# Tuning a nanobody against a YARHG domain-containing protein

The starting design is a 124-residue nanobody that sits with all three CDR loops against a mostly helical patch of a YARHG domain-containing protein from Butyrivibrio.

Target sequence: MTEADLMWLSAQELTYARNEIYARHGFIFKSDELNEYFGSKSWYYPNPEFDGTLYGIEKSNALFIKDYQEKYNLQYKPN

Starting nanobody: QVQLQESGGGLVQPGGSLRLSCAASGRTDSNYPMGWFRQAPGKGREFVASIGANEAITDYTDSVKGRFTISRDNAKNTMYLQMNNLKPEDTATYYCARKGALSLSLRYEALAHWGQGTQVTVSS

Predicted starting complex, target first:
């Protein structure tokens, strides 16, 4: 993943892209906005046992997006 | 609905300068990335420069690096392209484009809003 991969995303879209990594493991969000967005996806299966820990490339990609958002002040707080 | 209008094109001699503007109107906000593209007669549309939601995020095609500078004024919902040291090969119709509604595409293929274009002609 590179900054070129992210430059066409808004702050909201960056937040959604980062959280999709968690959602694909069934992460249950506290945010109503994220639960509504991911809850509408046919691939989303809530998993109460998933504690949010990522490994390998998924961890690297989530951190890369987070660091990118911090670097460019592109934070978005979902409801 | 977002509408984009380019301006600032014209006829200029080699080595000259032009400044293009892209004014956004309608439902707008300062968080969406934008870009400049150009199309010469008989060729496909090619990427020129882009600017992210943060104005410090910029990219340029190699042939314009050091000559063109992209910028934006979020208060005016306007993006600019300062073109210096213009060459005949820069002759094209220049288009601005903006990403549309929420899309997780990682490439500019999801650009949904395009201007009508402004002609830049560099001729001695």
């Amino acid at each position: 993943m590179t900054e070129a991969d992210l430059m066409w995303l808004s702050a909201q879209e960056l937040t959604y892209a980062r959280n999709e990594i968690y959602a694909r493991h069934g992460f249950i969000f506290k945010s109503d906005e994220l639960n509504e967005y991911f809850g509408s996806k046919s691939w989303y299966y809530p998993n109460p046992e998933f504690d949010g820990t990522l490994y390998g490339i998924e961890k690297s990609n989530a951190l890369f997006i987070k660091d990118y958002q911090e670097k460019y002040n592109l934070q978005y707080k979902p409801n | 609905q977002v509408q984009l209008q380019e301006s600032g094109g014209g006829l200029v001699q080699p080595g000259g300068s032009l400044r293009l503007s892209c004014a956004a109107s309608g439902r707008t906000d300062s968080n969406y990335p934008m870009g400049w593209f150009r199309q010469a007669p008989g060729k496909g549309r090619e990427f020129v420069a882009s600017i992210g939601a943060n104005e410090a995020i910029t990219d340029y095609t190699d042939s314009v690096k050091g000559r063109f500078t992209i910028s934006r004024d979020n208060a005016k919902n306007t993006m600019y392209l300062q073109m210096n040291n213009l060459k005949p090969e820069d002759t094209a119709t220049y288009y601005c484009a903006r990403k549309g509604a929420l899309s997780l595409s990682l490439r500019y293929e999801a650009l949904a809003h395009w201007g009508q274009g402004t002609q830049v002609t560099v001729s001695s």

All structures and effects here come from computational prediction, and real binding may differ. Numbering runs sequentially along each chain and follows no antibody scheme.

Target Trp8 is the hub, surrounded by binder Pro33, Ser50, Lys99, Tyr108 and Leu111. On one side, CDR2 meets target Met7, Tyr68 and Tyr72. On the other, CDR3 covers target Gln12, Glu13 and Tyr16. Each mutant is built from and compared with the reference, meaning the best design so far.

## S50T+G52T

In CDR2, Ser50 rests against target Met7 and Trp8, while Gly52 grazes Met7. Predicted binding is greatly reduced, and the nanobody has no reliable placement. Two branched threonines may crowd this surface, though their effects cannot be separated.

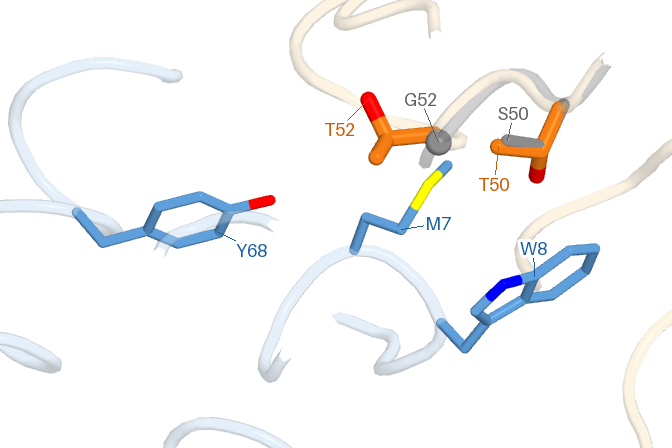
S50T+G52T overlaid on the reference pose, with old side chains gray, new ones orange, and target Met7, Trp8 and Tyr68 blue. Here and below, any dashes link polar atoms that lie close in one sampled model; only those that persist from model to model count as bonds in the text.

## P33I+D59H

Pro33 in CDR1 lies against target Trp8 and Leu9, and Asp59 in CDR2 just reaches target Met7. The mutant scores far below the reference, with no convincing complex. Proline's compact ring may fit where isoleucine cannot, but the histidine could also contribute.

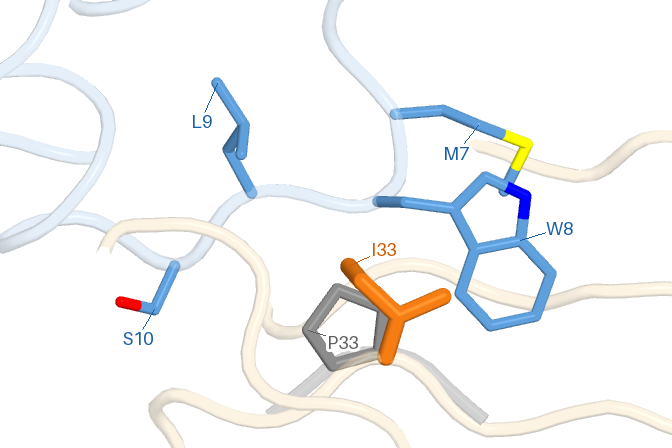
P33I overlaid on the reference pose beside target Met7, Trp8, Leu9 and Ser10.

## L102G+L104F

Both CDR3 leucines cover target Glu13 and Tyr16, and Leu102 also reaches target Gln12 and Tyr37. This is a much poorer predicted binder, of uncertain orientation. Glycine removes a side chain and loosens the backbone, while phenylalanine adds bulk; either could upset the loop.

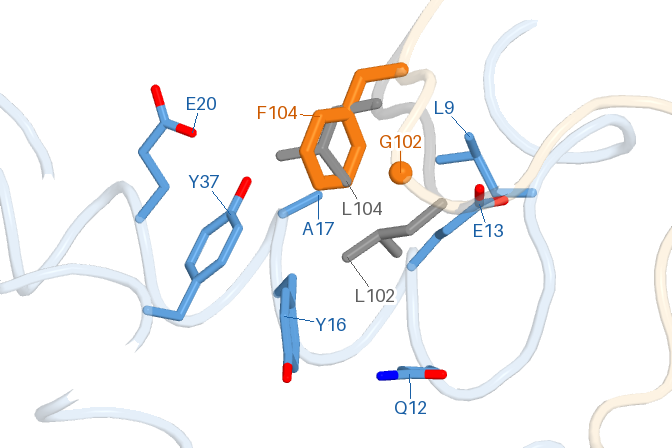
L102G+L104F among target residues including Gln12, Glu13, Tyr16 and Tyr37.

## A56N+L102I+L111F

Ala56 in CDR2 brushes target Tyr72. In CDR3, Leu102 occupies the patch around target Tyr16, and Leu111 leans on target Trp8. Predicted binding falls sharply, leaving no dependable contacts to inspect. Both leucine replacements remain hydrophobic, so shape may matter, although Asn56 could equally be responsible.

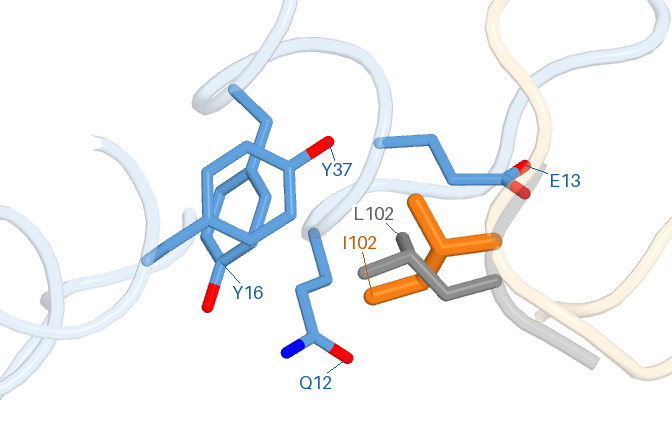
L102I with target Gln12, Glu13, Tyr16 and Tyr37.

## A53F+Y108F

Ala53 in CDR2 lightly meets target Leu9, Ser10 and Leu74, while Tyr108 in CDR3 flanks target Trp8. The pair scores far below the reference and yields no trustworthy arrangement. Adding a whole ring at position 53 seems more disruptive than removing a hydroxyl at 108, but neither is tested alone.

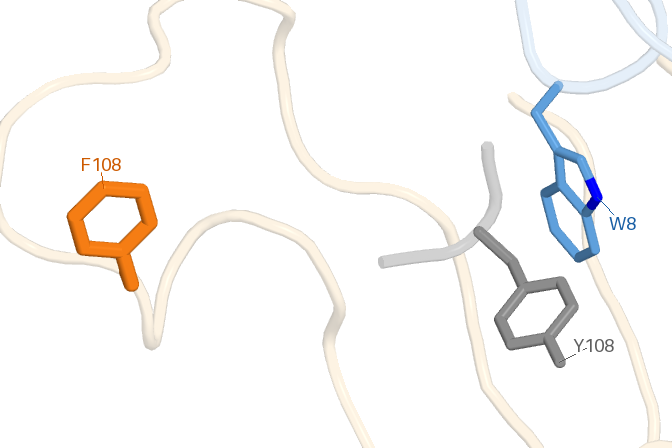
Y108F overlaid on the reference pose next to target Trp8.

## K99R+L102I+Y108R

In CDR3, Lys99 hydrogen-bonds to the backbone of target Trp8 and forms a salt bridge with target Glu13. Leu102 covers the target's Tyr16 patch, and Tyr108 contacts its Trp8. Predicted binding is much reduced, with no settled pose. Arginine retains lysine's charge, but its broader tip may not suit the same partners; the other replacements cloud that inference.

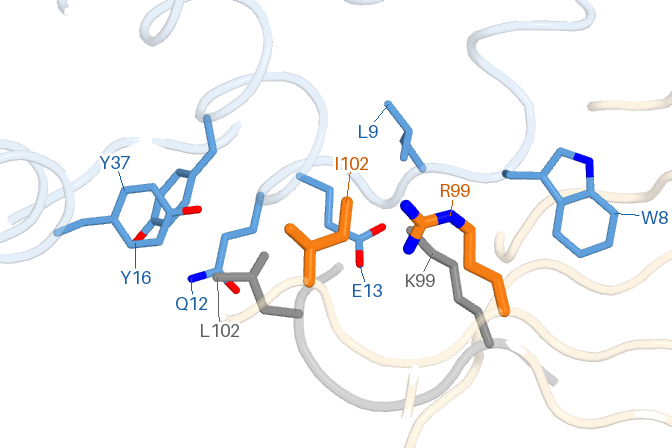
K99R and L102I near target Trp8, Gln12, Glu13 and Tyr16.

## N54Q+L106S

Asn54 in CDR2 sits against target Tyr72 and hydrogen-bonds to its backbone, while Leu106 in CDR3 contacts target Asp5 and Leu9. The result is a far poorer predicted binder that cannot be placed reliably. Glutamine may overshoot the hydrogen bond, or serine may sacrifice useful nonpolar surface.

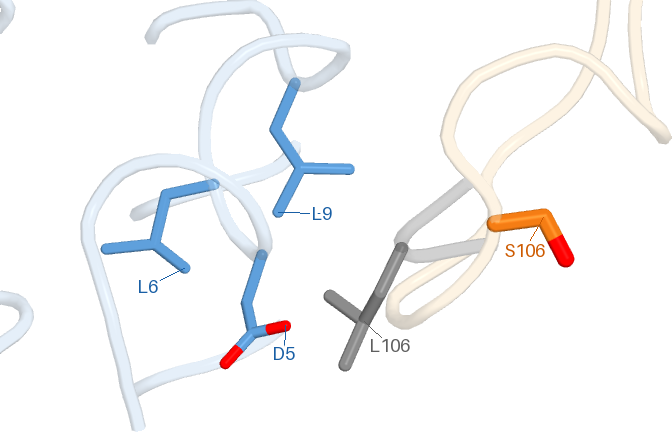
L106S beside target Asp5, Leu6 and Leu9.

## I57M

Ile57 in CDR2 nestles among target Met7, Tyr68 and Tyr72. This replacement alone greatly reduces predicted binding and leaves the pose uncertain. The site probably prefers a compact, branched side chain to a long, flexible one.

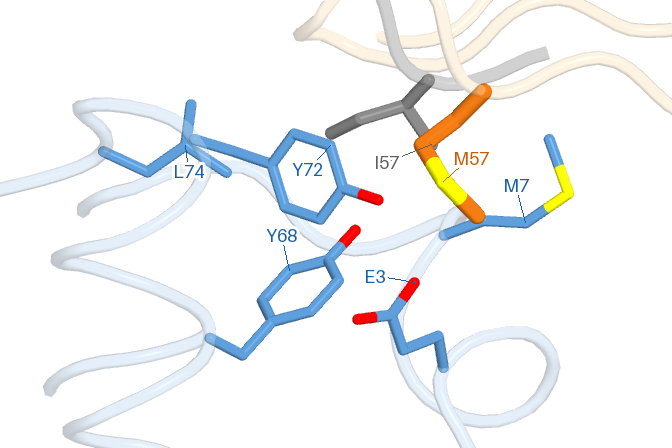
I57M with target Met7, Tyr68, Tyr72 and Leu74.

## Y32Q

Tyr32 in CDR1 makes only glancing contact with target Glu13. Predicted binding is improved, and this mutant becomes the reference. Gln32 merely skims target Ser10 and Glu13. Elsewhere, binder Asp59 takes over from Ser50 against target Met7, and Leu102 loses contact with target Tyr37. A slimmer polar residue may suit this polar spot, but the contacts do not clearly explain the gain.

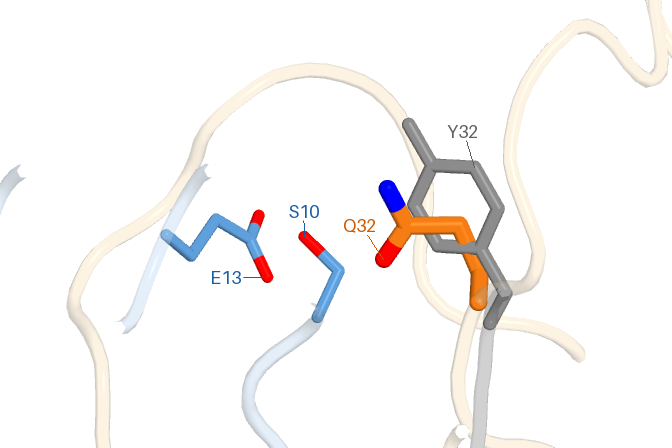
Y32Q next to target Ser10 and Glu13.

## N54S+K99R

Binder Asn54 bonds to the backbone of target Tyr72 and now also contacts target Leu74. Binder Lys99 links the target's Trp8 backbone and Glu13. The mutant scores far below the new reference, without a credible pose. Both replacements alter the reach of a polar group, so either may break a precisely spaced bond.

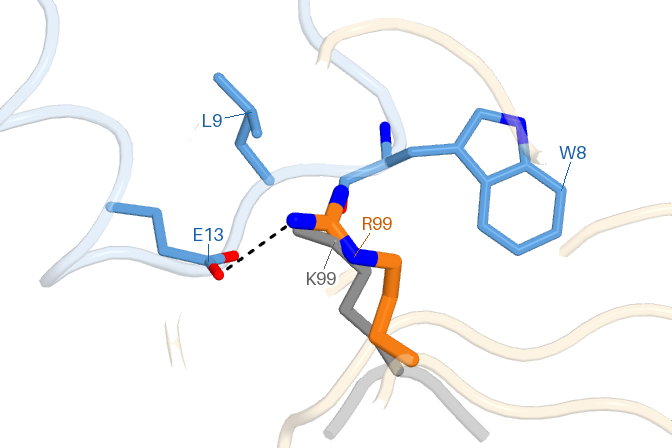
K99R with target Trp8, Leu9 and Glu13.

## G35H+L106M+R107G

Gly35 in CDR1 scarcely reaches target Trp8, and in this reference neither Leu106 nor Arg107 in CDR3 holds a consistent target contact. The combination is a better predicted binder, and all three replacements carry forward.

His35 now presses against target Trp8, Met106 spans target Asp5, Trp8 and Leu9, and Gly107 grazes Trp8. Binder Gln32 gains a hydrogen bond to target Glu13, while Pro33 and Ser50 pick up target Met7, with Ser50 leaving Trp8. Fuller enclosure of the tryptophan plausibly helps, though no single replacement can take the credit.

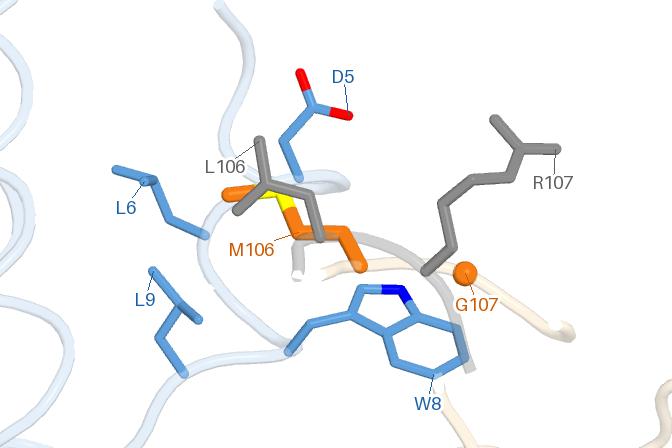
L106M and R107G near target Asp5, Leu6, Trp8 and Leu9.

## L102Y+L111I

Binder Leu102 contacts target Gln12 and Tyr16, with a backbone hydrogen bond to target Glu13, while Leu111 borders target Trp8. Predicted binding is reduced. Ile111 still meets Trp8, and Tyr102 keeps Gln12 and the hydrogen bond but loses Tyr16. Binder Ser103 also loses its backbone bond to Glu13, suggesting that the larger ring may displace the loop.

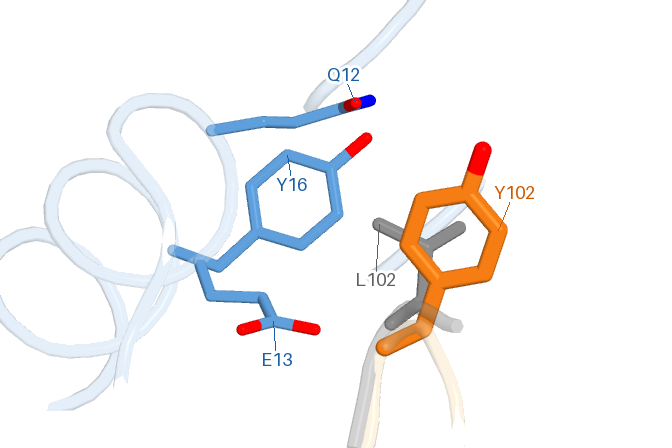
L102Y beside target Gln12, Glu13 and Tyr16.

## Y108I

Binder Tyr108 now lies only at the fringe of target Trp8. Predicted binding is essentially unchanged, so the reference keeps tyrosine. Isoleucine makes similarly faint contact, which suggests that an aromatic ring is dispensable here.

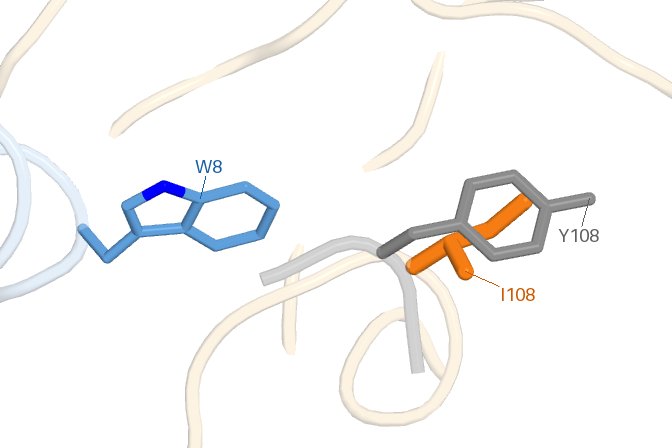
Y108I next to target Trp8.

## N54L

Binder Asn54 touches target Tyr72 and Leu74 and hydrogen-bonds to the Tyr72 backbone. With leucine, the design scores far below the reference. Leu54 retains both packing contacts but cannot make the side-chain hydrogen bond. Because the two residues are similar in size, that bond is the likely difference.

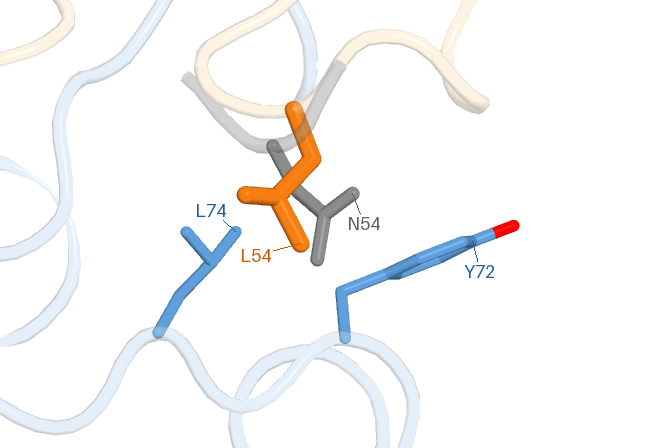
N54L with target Tyr72 and Leu74.

## P33L

Binder Pro33 fits against target Met7, Trp8 and Leu9. Leucine makes a much poorer predicted binder, with no well-defined complex. This isolated replacement suggests that proline's small ring, its backbone constraint, or both are important.

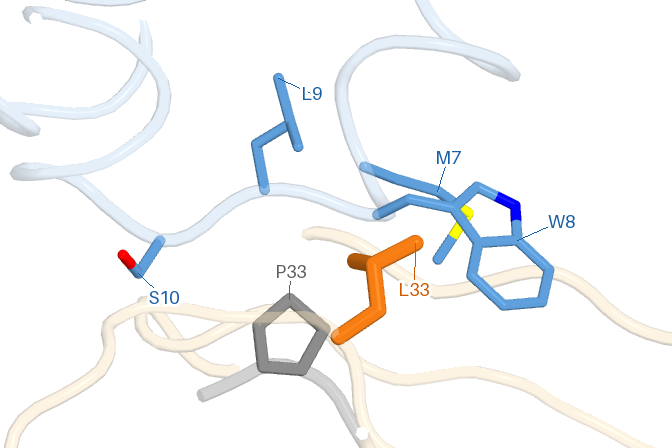
P33L overlaid on the reference pose near target Met7, Trp8, Leu9 and Ser10.

## I57V+G100R

Binder Ile57 contacts target Met7, Tyr68 and Tyr72, while Gly100 in CDR3 brushes target Glu13. The mutant scores about level with the reference and is not retained. Val57 keeps Met7 and Tyr72 but loses Tyr68, Arg100 hardly engages Glu13, and binder Ser103 loses its backbone bond. Valine shares isoleucine's branching near the backbone, perhaps explaining why it is tolerated where methionine is not.

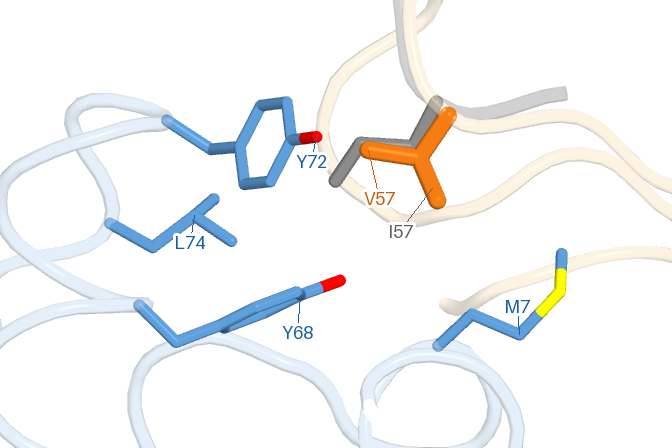
I57V among target Met7, Tyr68, Tyr72 and Leu74.

## N31D+S103D

Asn31 in CDR1 lightly touches target Ser10, and Ser103 in CDR3 bonds through its backbone to target Glu13. Predicted binding is improved, and both replacements enter the reference.

Asp31 settles against Ser10 and hydrogen-bonds to the backbone of target Ala11, while Asp103 preserves the bond to Glu13. Binder Ala53 gains contact with Ser10, and Pro33 and Ser50 release target Met7. Ala11 begins a helix, where exposed backbone NH groups often welcome a carboxylate, so Asp31 may help, although it is not tested alone. The gain comes despite binder Asp29 now approaching the similarly charged Glu13.

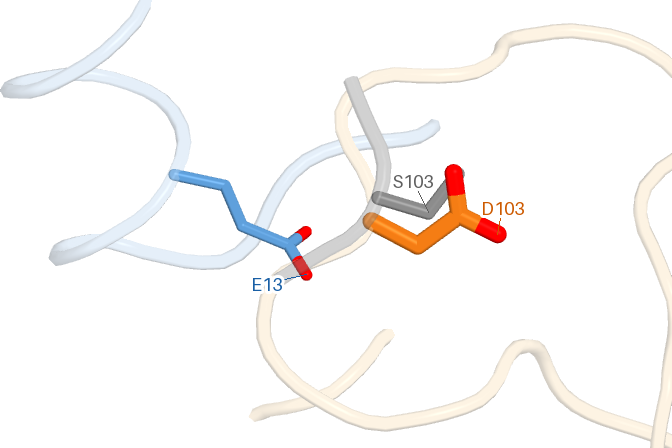
S103D beside target Glu13.

## P33V+L102E+G107A

Binder Pro33 contacts target Trp8, Leu9 and Ser10. Leu102 covers target Gln12, Tyr16 and Tyr37 and bonds through its backbone to Glu13, while Gly107 skims Trp8. Predicted binding drops steeply, and no reliable pose emerges. Losing proline or putting a negative charge near target Glu13 could each be costly, and an effect of Ala107 cannot be excluded.

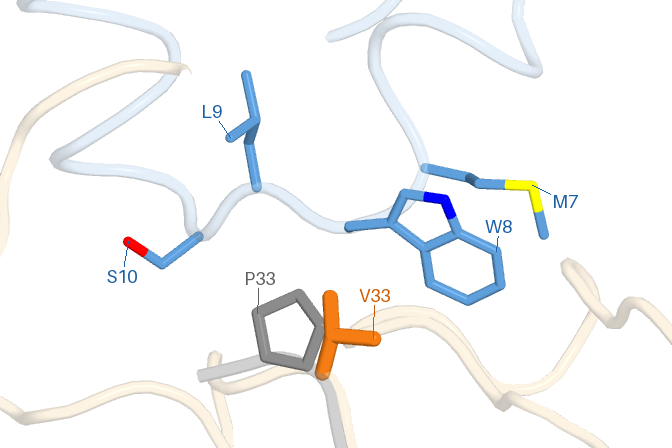
P33V overlaid on the reference pose with target Met7, Trp8, Leu9 and Ser10.

## What this target wants from a binder

The best design carries N31D+Y32Q+G35H+S103D+L106M+R107G. It scores far above the start, and its interface is predicted with confidence.

Final nanobody: QVQLQESGGGLVQPGGSLRLSCAASGRTDSDQPMHWFRQAPGKGREFVASIGANEAITDYTDSVKGRFTISRDNAKNTMYLQMNNLKPEDTATYYCARKGALDLSMGYEALAHWGQGTQVTVSS

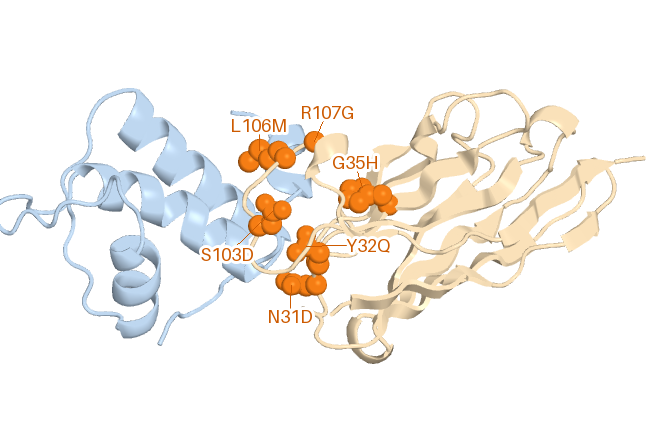
The final complex, with the target pale blue, the binder pale orange and side chains that differ from the start as orange spheres.

The predictions favor enclosing target Trp8 with binder Pro33, His35, Lys99, Met106 and Leu111, while position 108 accepts either tyrosine or isoleucine. On the flanks, they favor a compact, branched hydrophobic residue at binder position 57 and leucines at 102 and 104 over target Tyr16. Every mutant altering Leu102 scores lower, though each also carries other replacements.

The favored polar contacts depend on reach. Binder Asn54, Lys99 and Asp31 bond to the target backbone at Tyr72, Trp8 and Ala11, respectively. Target Glu13 is held by binder Lys99, Gln32 and the backbone at positions 102 and 103.

The predictions argue most directly against leucine in place of Pro33, a nonpolar residue at 54 and methionine at 57. Less certainly, they disfavor arginine at 99 and extra bulk at 50, 52 and 53. On this surface, even a chemically conservative replacement can lose the shape that predicted binding depends on.